# Editing a nanobody against a Bacteroidales helix-turn-helix protein

The target is a DNA-binding helix-turn-helix protein from Bacteroidales.

Target sequence: MNIKEQIQKRGFTVSQVAALMTNKNGGKGITQSSLSQIINGNPSLDKLKEIASIIGISVSELLQDETSNIIICPVCGAKLELNKKEE

Starting nanobody, numbered sequentially along the chain: QVQLVESGGGLVQAGGSLRLSCAASGFTGIIANSHWYRQAPGKEREWVAAIDNEDDKTHYADSVKGRFTISRDNAKNTVYLQMNSLKPEDTAVYYCNVLIEDYEGQLALYWGQGTQVTVSA

Each effect described here rests on how a model rates the predicted interface, so structures and outcomes alike are computed rather than measured.

1. What does L99→R, in the binder's CDR3 loop, do to the starting design? Predicted affinity falls sharply. L99 lies against Q16 and L20 on a target helix, and with arginine in its place the model finds no reliable binding arrangement. A long, charged side chain probably suits this largely nonpolar contact poorly. The starting design remains the current lead.

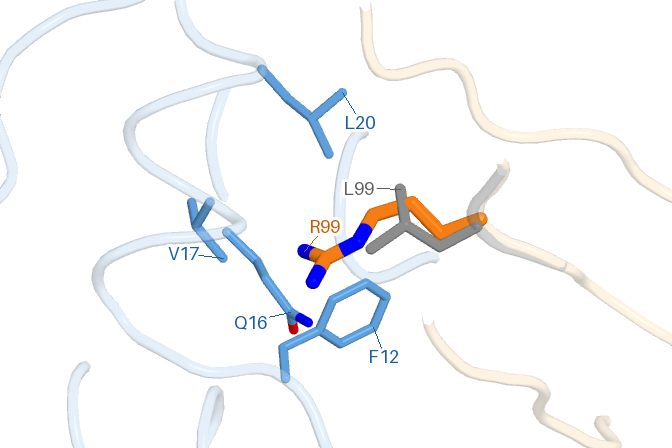
L99→R overlaid on the earlier pose, with the old side chain in gray, the new one in orange and target residues F12, Q16, V17 and L20 in blue. The close-ups each come from a single predicted structure, whose polar contacts are dashed; only those that persist from model to model count as bonds in the text.

2. How does L109→I, also in CDR3, compare with the current lead? This candidate is less likely to bind, by the model, and is dropped. L109 nestles against a hydrophobic patch formed by the target's F12, L20 and I54, whereas the isoleucine version cannot be placed with confidence. Both residues are nonpolar and of equal size, so shape may matter: isoleucine branches closer to the backbone.

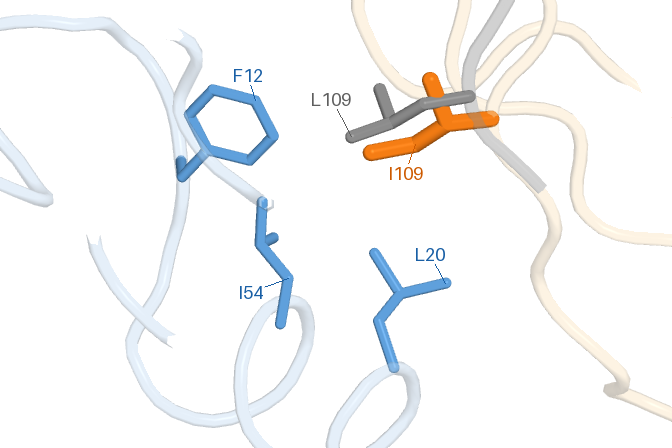
L109→I beside target residues F12, L20 and I54.

3. What happens with L99→Q in CDR3? The edit is predicted to diminish binding greatly, and leucine stays. Its contacts with the target's Q16 and L20 again give way to an uncertain pose. Glutamine is uncharged, so charge alone cannot explain both results at this position. The loss of leucine's nonpolar surface is a likelier common cause.

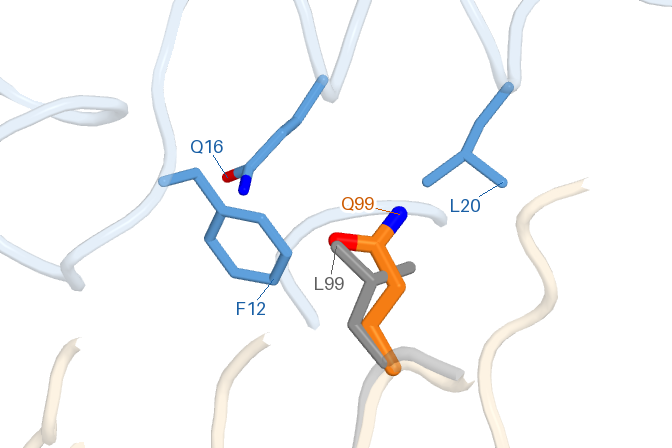
L99→Q overlaid on the earlier pose, near target residues F12, Q16 and L20.

4. How does the CDR3 pair L99→E/L109→I fare? Predicted affinity is much lower, and neither edit is kept. The two leucines together cover the target's F12, Q16, L20 and I54, and no dependable pose emerges without them. L109→I is already unfavorable alone, and glutamate plausibly adds the penalty of another polar residue at position 99.

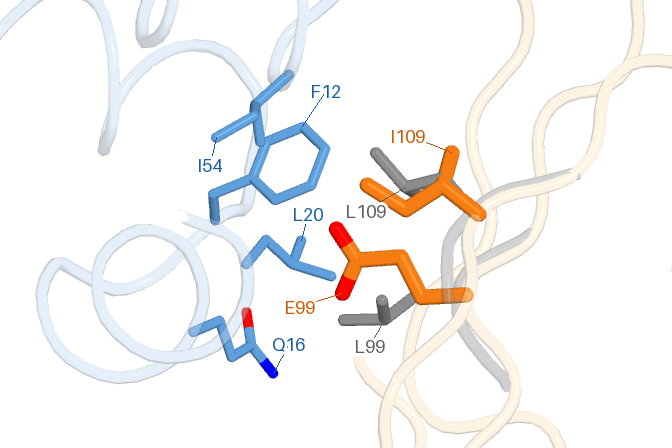
L99→E/L109→I overlaid on the earlier pose, with target residues F12, Q16, L20 and I54.

5. What is the effect of H35→Y in CDR1? It is predicted to boost binding. Histidine rests against F12 in a target loop; tyrosine keeps that contact and adds a hydrogen bond to the backbone of neighboring G11. The binder's framework residue W47 also gains a hydrogen bond to the target backbone at R10. The longer aromatic side chain, with its hydroxyl tip, seems to seat the binder better on this loop. The candidate becomes the current lead.

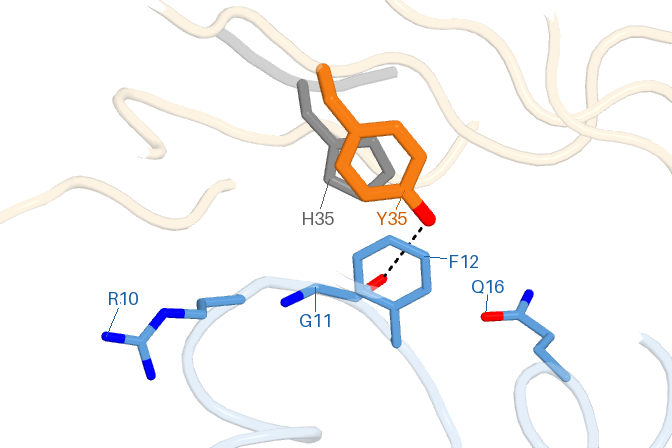
H35→Y among target residues R10, G11, F12 and Q16.

6. What does A108→L in CDR3 do? It is predicted to be strongly deleterious and is discarded. Alanine only grazes the target's L20 and K28, and the leucine candidate has no trustworthy placement. There may be little room here, or the larger residue may disturb the binder's flanking L107 and L109, both of which touch the target.

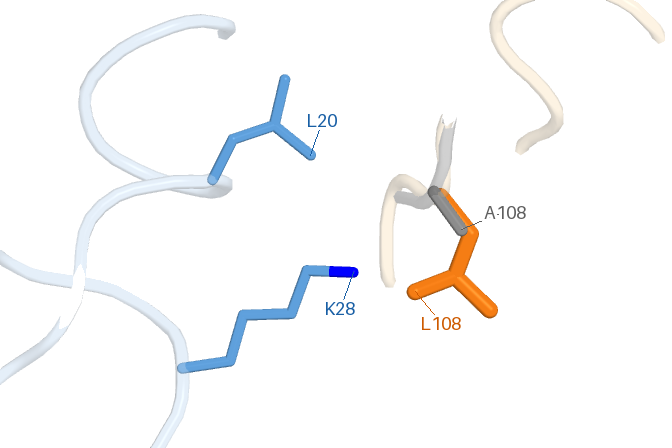
A108→L overlaid on the earlier pose, near target residues L20 and K28.

7. How does the model respond to D52→N in CDR2? Predicted affinity rises, and the edit joins Y35 in the current lead. The swap removes a negative charge while keeping nearly the same shape. Neither residue makes a consistent contact with the target, so the contacts do not explain the gain.

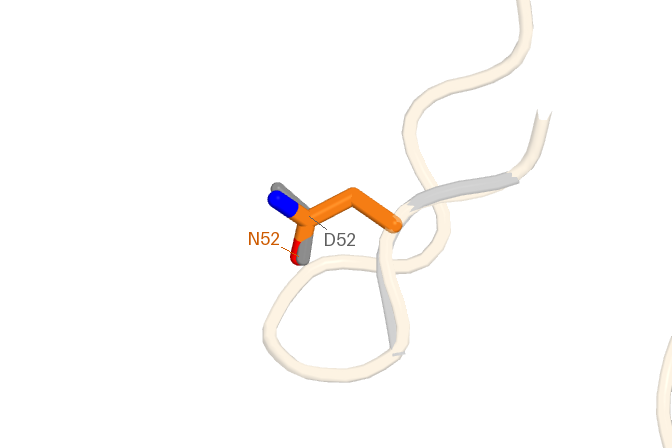
D52→N, with the old binder overlaid on the new pose and no target residue near enough to be drawn.

8. What comes of D56→G/E101→R, in CDR2 and CDR3 respectively? The pair is predicted to be beneficial, and both edits are carried forward. Neither position steadily touches the target, before or after. Removing two negative charges and adding a positive one could alter longer-range electrostatics, and glycine could let CDR2 bend differently. These are only possibilities, and neither edit can be credited separately.

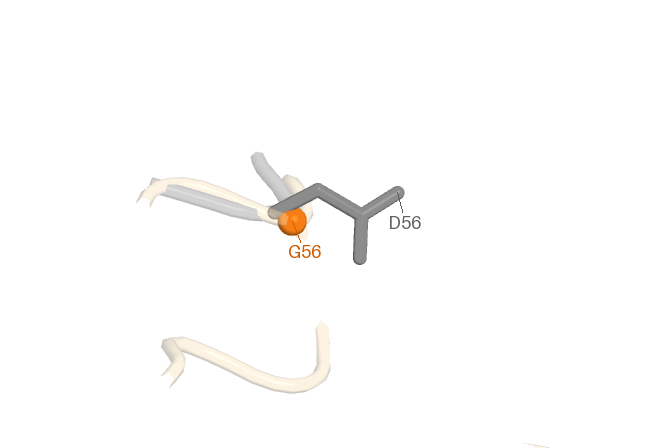
D56→G, with no target residue close enough to appear.

9. Where does N33→M/L107→P, in CDR1 and CDR3, leave the design? By the model, it is far less likely to bind, so the current lead stands. N33 hydrogen-bonds to the target's Q16 and G11 backbone, while L107 leans on the same Q16 and makes a backbone hydrogen bond to the target's K28. The candidate's pose is unresolved. Methionine lacks asparagine's amide, and proline restricts the backbone and has no NH to donate, so either edit or both could be responsible.

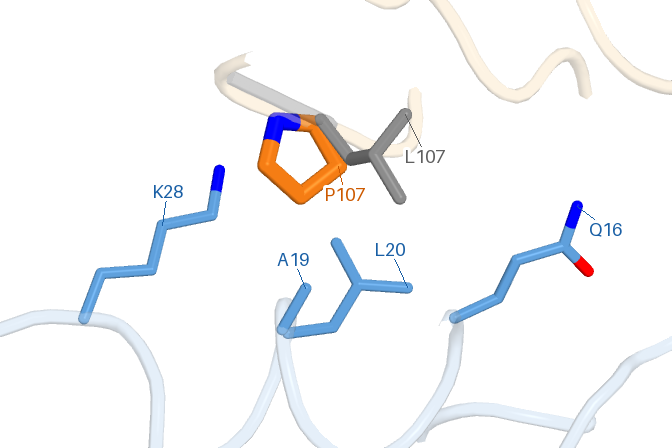
L107→P overlaid on the earlier pose, with target residues Q16, A19, L20 and K28.

10. What does Y35→H in CDR1 do in the current lead? Predicted affinity falls, and tyrosine is retained. Y35 lies against the target's G11 and F12 and hydrogen-bonds to the G11 backbone. Histidine keeps the F12 contact and bonds to the target's R10 backbone instead, while the binder's W47 loses its own bond there. The reversal suggests that tyrosine's advantage persists alongside the edits adopted since.

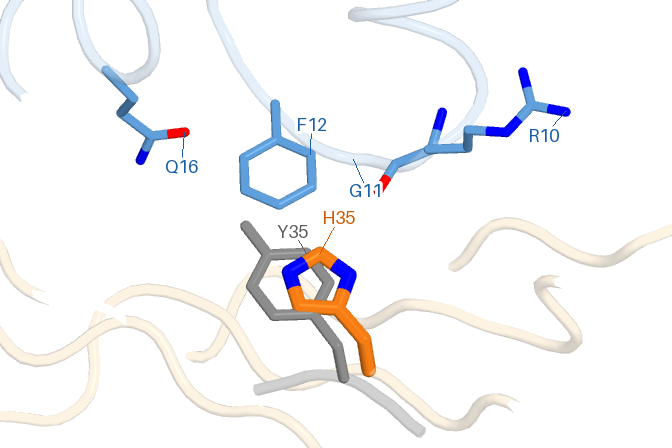
Y35→H with target residues R10, G11, F12 and Q16.

11. How does A50→K in CDR2 turn out? It is predicted to diminish binding severely and is set aside. Alanine just brushes the target's R10 and G11, and with lysine the model cannot settle on a complex. A long side chain may crowd this spot, and its positive charge would sit near that of R10.

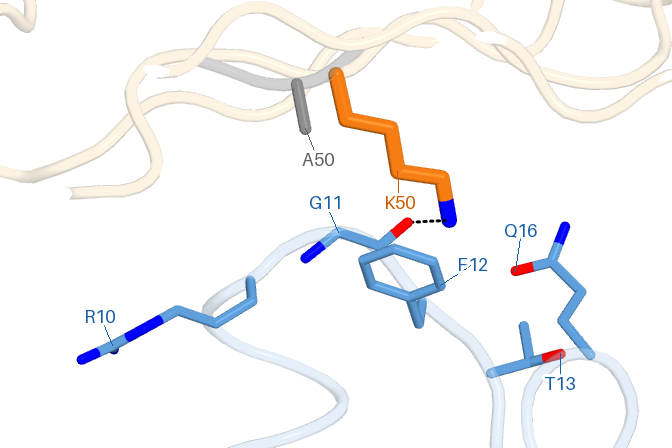
A50→K near target residues R10, G11, F12, T13 and Q16.

12. What follows from Y35→K in CDR1? Predicted affinity is lower, leaving the current lead unchanged. Lysine still touches the target's F12 but loses tyrosine's contacts with G11, and the binder shifts. Its N33 and W47 lose their hydrogen bonds to the target's Q16 and R10 backbone, respectively, and its Y37 no longer presses against the target's I55. New contacts form, from the binder's N33 and N52 to G11 and from its A50 to R10, but apparently do not compensate. A flexible, charged chain seems a poor substitute for tyrosine's ring and hydroxyl.

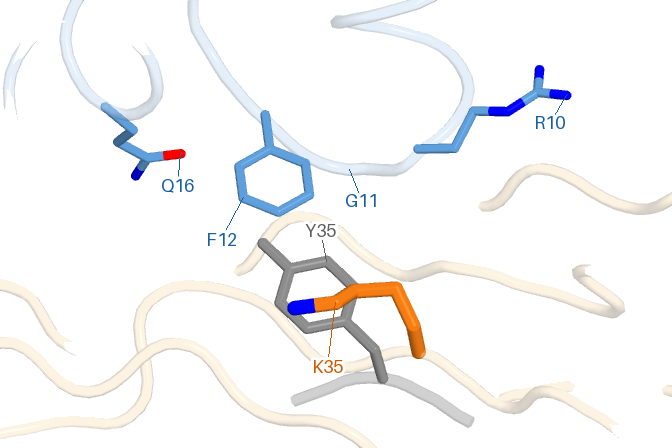
Y35→K beside target residues R10, G11, F12 and Q16.

13. What is the result of A50→P in CDR2? The edit is predicted to be deleterious and is not adopted. Proline makes fuller contact with the target's R10 and G11 than alanine does, but the binder's H59 loses its contact with G11. The ring may displace that neighbor or strain the binder's backbone. Closer contact at one position need not improve the interface as a whole.

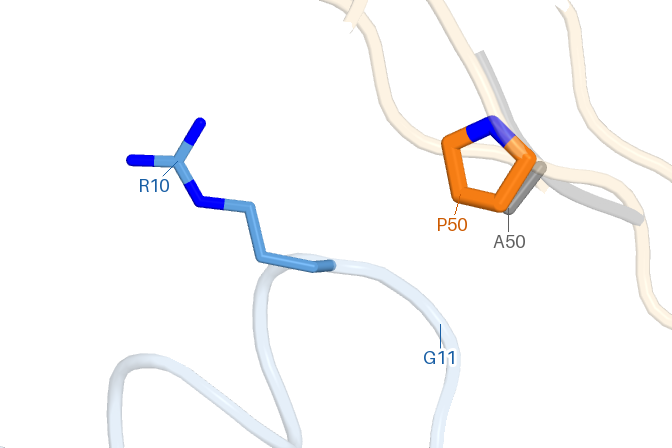
A50→P next to target residues R10 and G11.

14. And what of A50→I at the same position? Predicted affinity falls steeply, so alanine stays. Its light touch on the target's R10 and G11 is replaced by a pose too uncertain to interpret. Lysine, proline and isoleucine differ widely in chemistry, yet all are larger than alanine and all fare worse, which points to limited space.

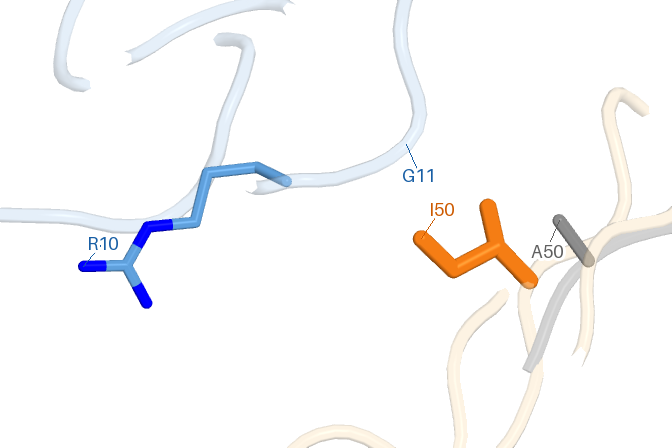
A50→I with target residues R10 and G11.

15. How does L107→W in CDR3 affect the design? The model makes this candidate less likely to bind, and leucine is kept. Tryptophan preserves the contact with the target's Q16 and the backbone hydrogen bond to its K28, and also reaches its A19 and L20. Since nothing is visibly lost, the contacts do not account for the decline, though the bulky ring might fit awkwardly against the helix.

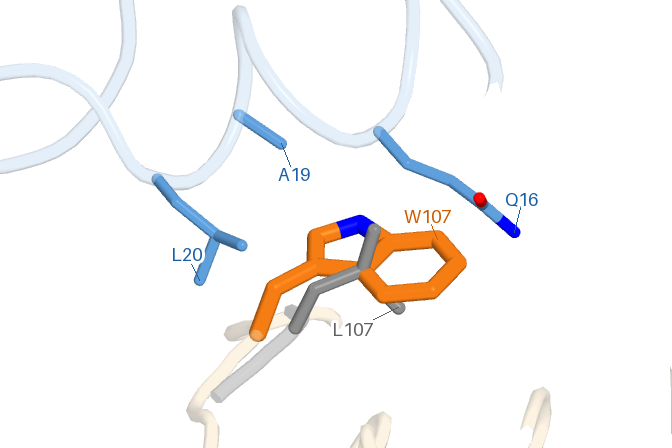
L107→W alongside target residues Q16, A19 and L20.

16. What happens with N33→Y/H59→N, in CDR1 and CDR2? Predicted affinity is far lower, and both edits are dropped. In the current lead, N33 hydrogen-bonds to the target's G11 backbone and Q16, and H59 rests on that same glycine. The candidate yields no convincing complex. Tyrosine may be too large to reproduce those bonds, and asparagine may cover G11 less well than histidine, but the two effects cannot be separated.

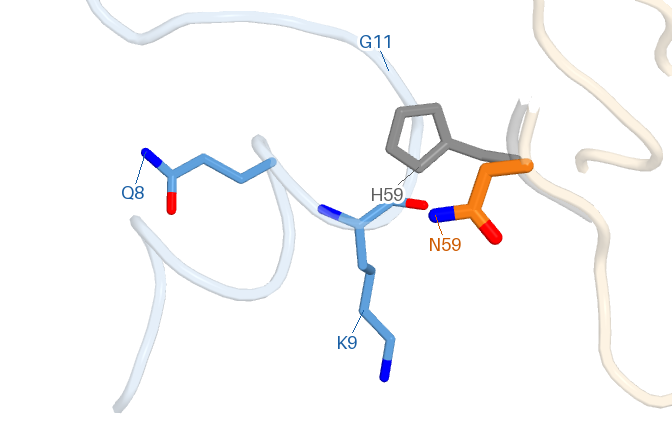
H59→N overlaid on the earlier pose, near target residues Q8, K9 and G11.

The best design overall carries H35→Y/D52→N/D56→G/E101→R. Its predicted affinity is much higher than that of the starting nanobody, and the model is moderately confident in its interface.

Final sequence: QVQLVESGGGLVQAGGSLRLSCAASGFTGIIANSYWYRQAPGKEREWVAAINNEDGKTHYADSVKGRFTISRDNAKNTVYLQMNSLKPEDTAVYYCNVLIRDYEGQLALYWGQGTQVTVSA

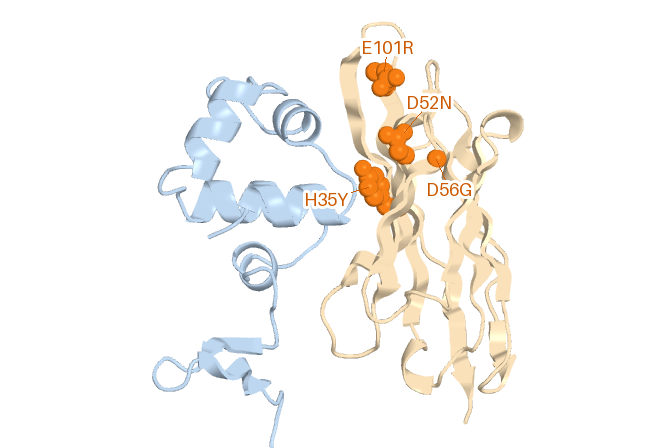
The whole final complex, with the target in pale blue, the binder in pale orange and the side chains that differ from the start as orange spheres.

Against this target, the predictions favor a binder that covers a hydrophobic patch and hydrogen-bonds to the backbone beside it. In CDR3, leucines at 99 and 109 cover the target's F12, Q16, L20 and I54, and leucine is preferred to tryptophan at 107. In CDR1, tyrosine at 35 is preferred to histidine or lysine, probably because it both lies against the target's F12 and bonds to its G11 backbone.

The binder's N33 offers a small amide that bridges the target's G11 and Q16, and its H59 also touches G11, although both are edited only in pairs. In the framework, W47 meets the target's R10, and Y37 meets its I55 and G56; neither is tested. Also untested is the binder's E44, which sits near the like-charged E61 of the target.

Away from direct contact, the predictions favor N52 and the G56/R101 pair, which make the binder less acidic, though the reason for the gain is unclear. At the interface, they favor keeping alanine at 50 and 108, and avoiding polar or charged residues at 99, isoleucine's early branch at 109, and extra bulk at 50, 107 and 108.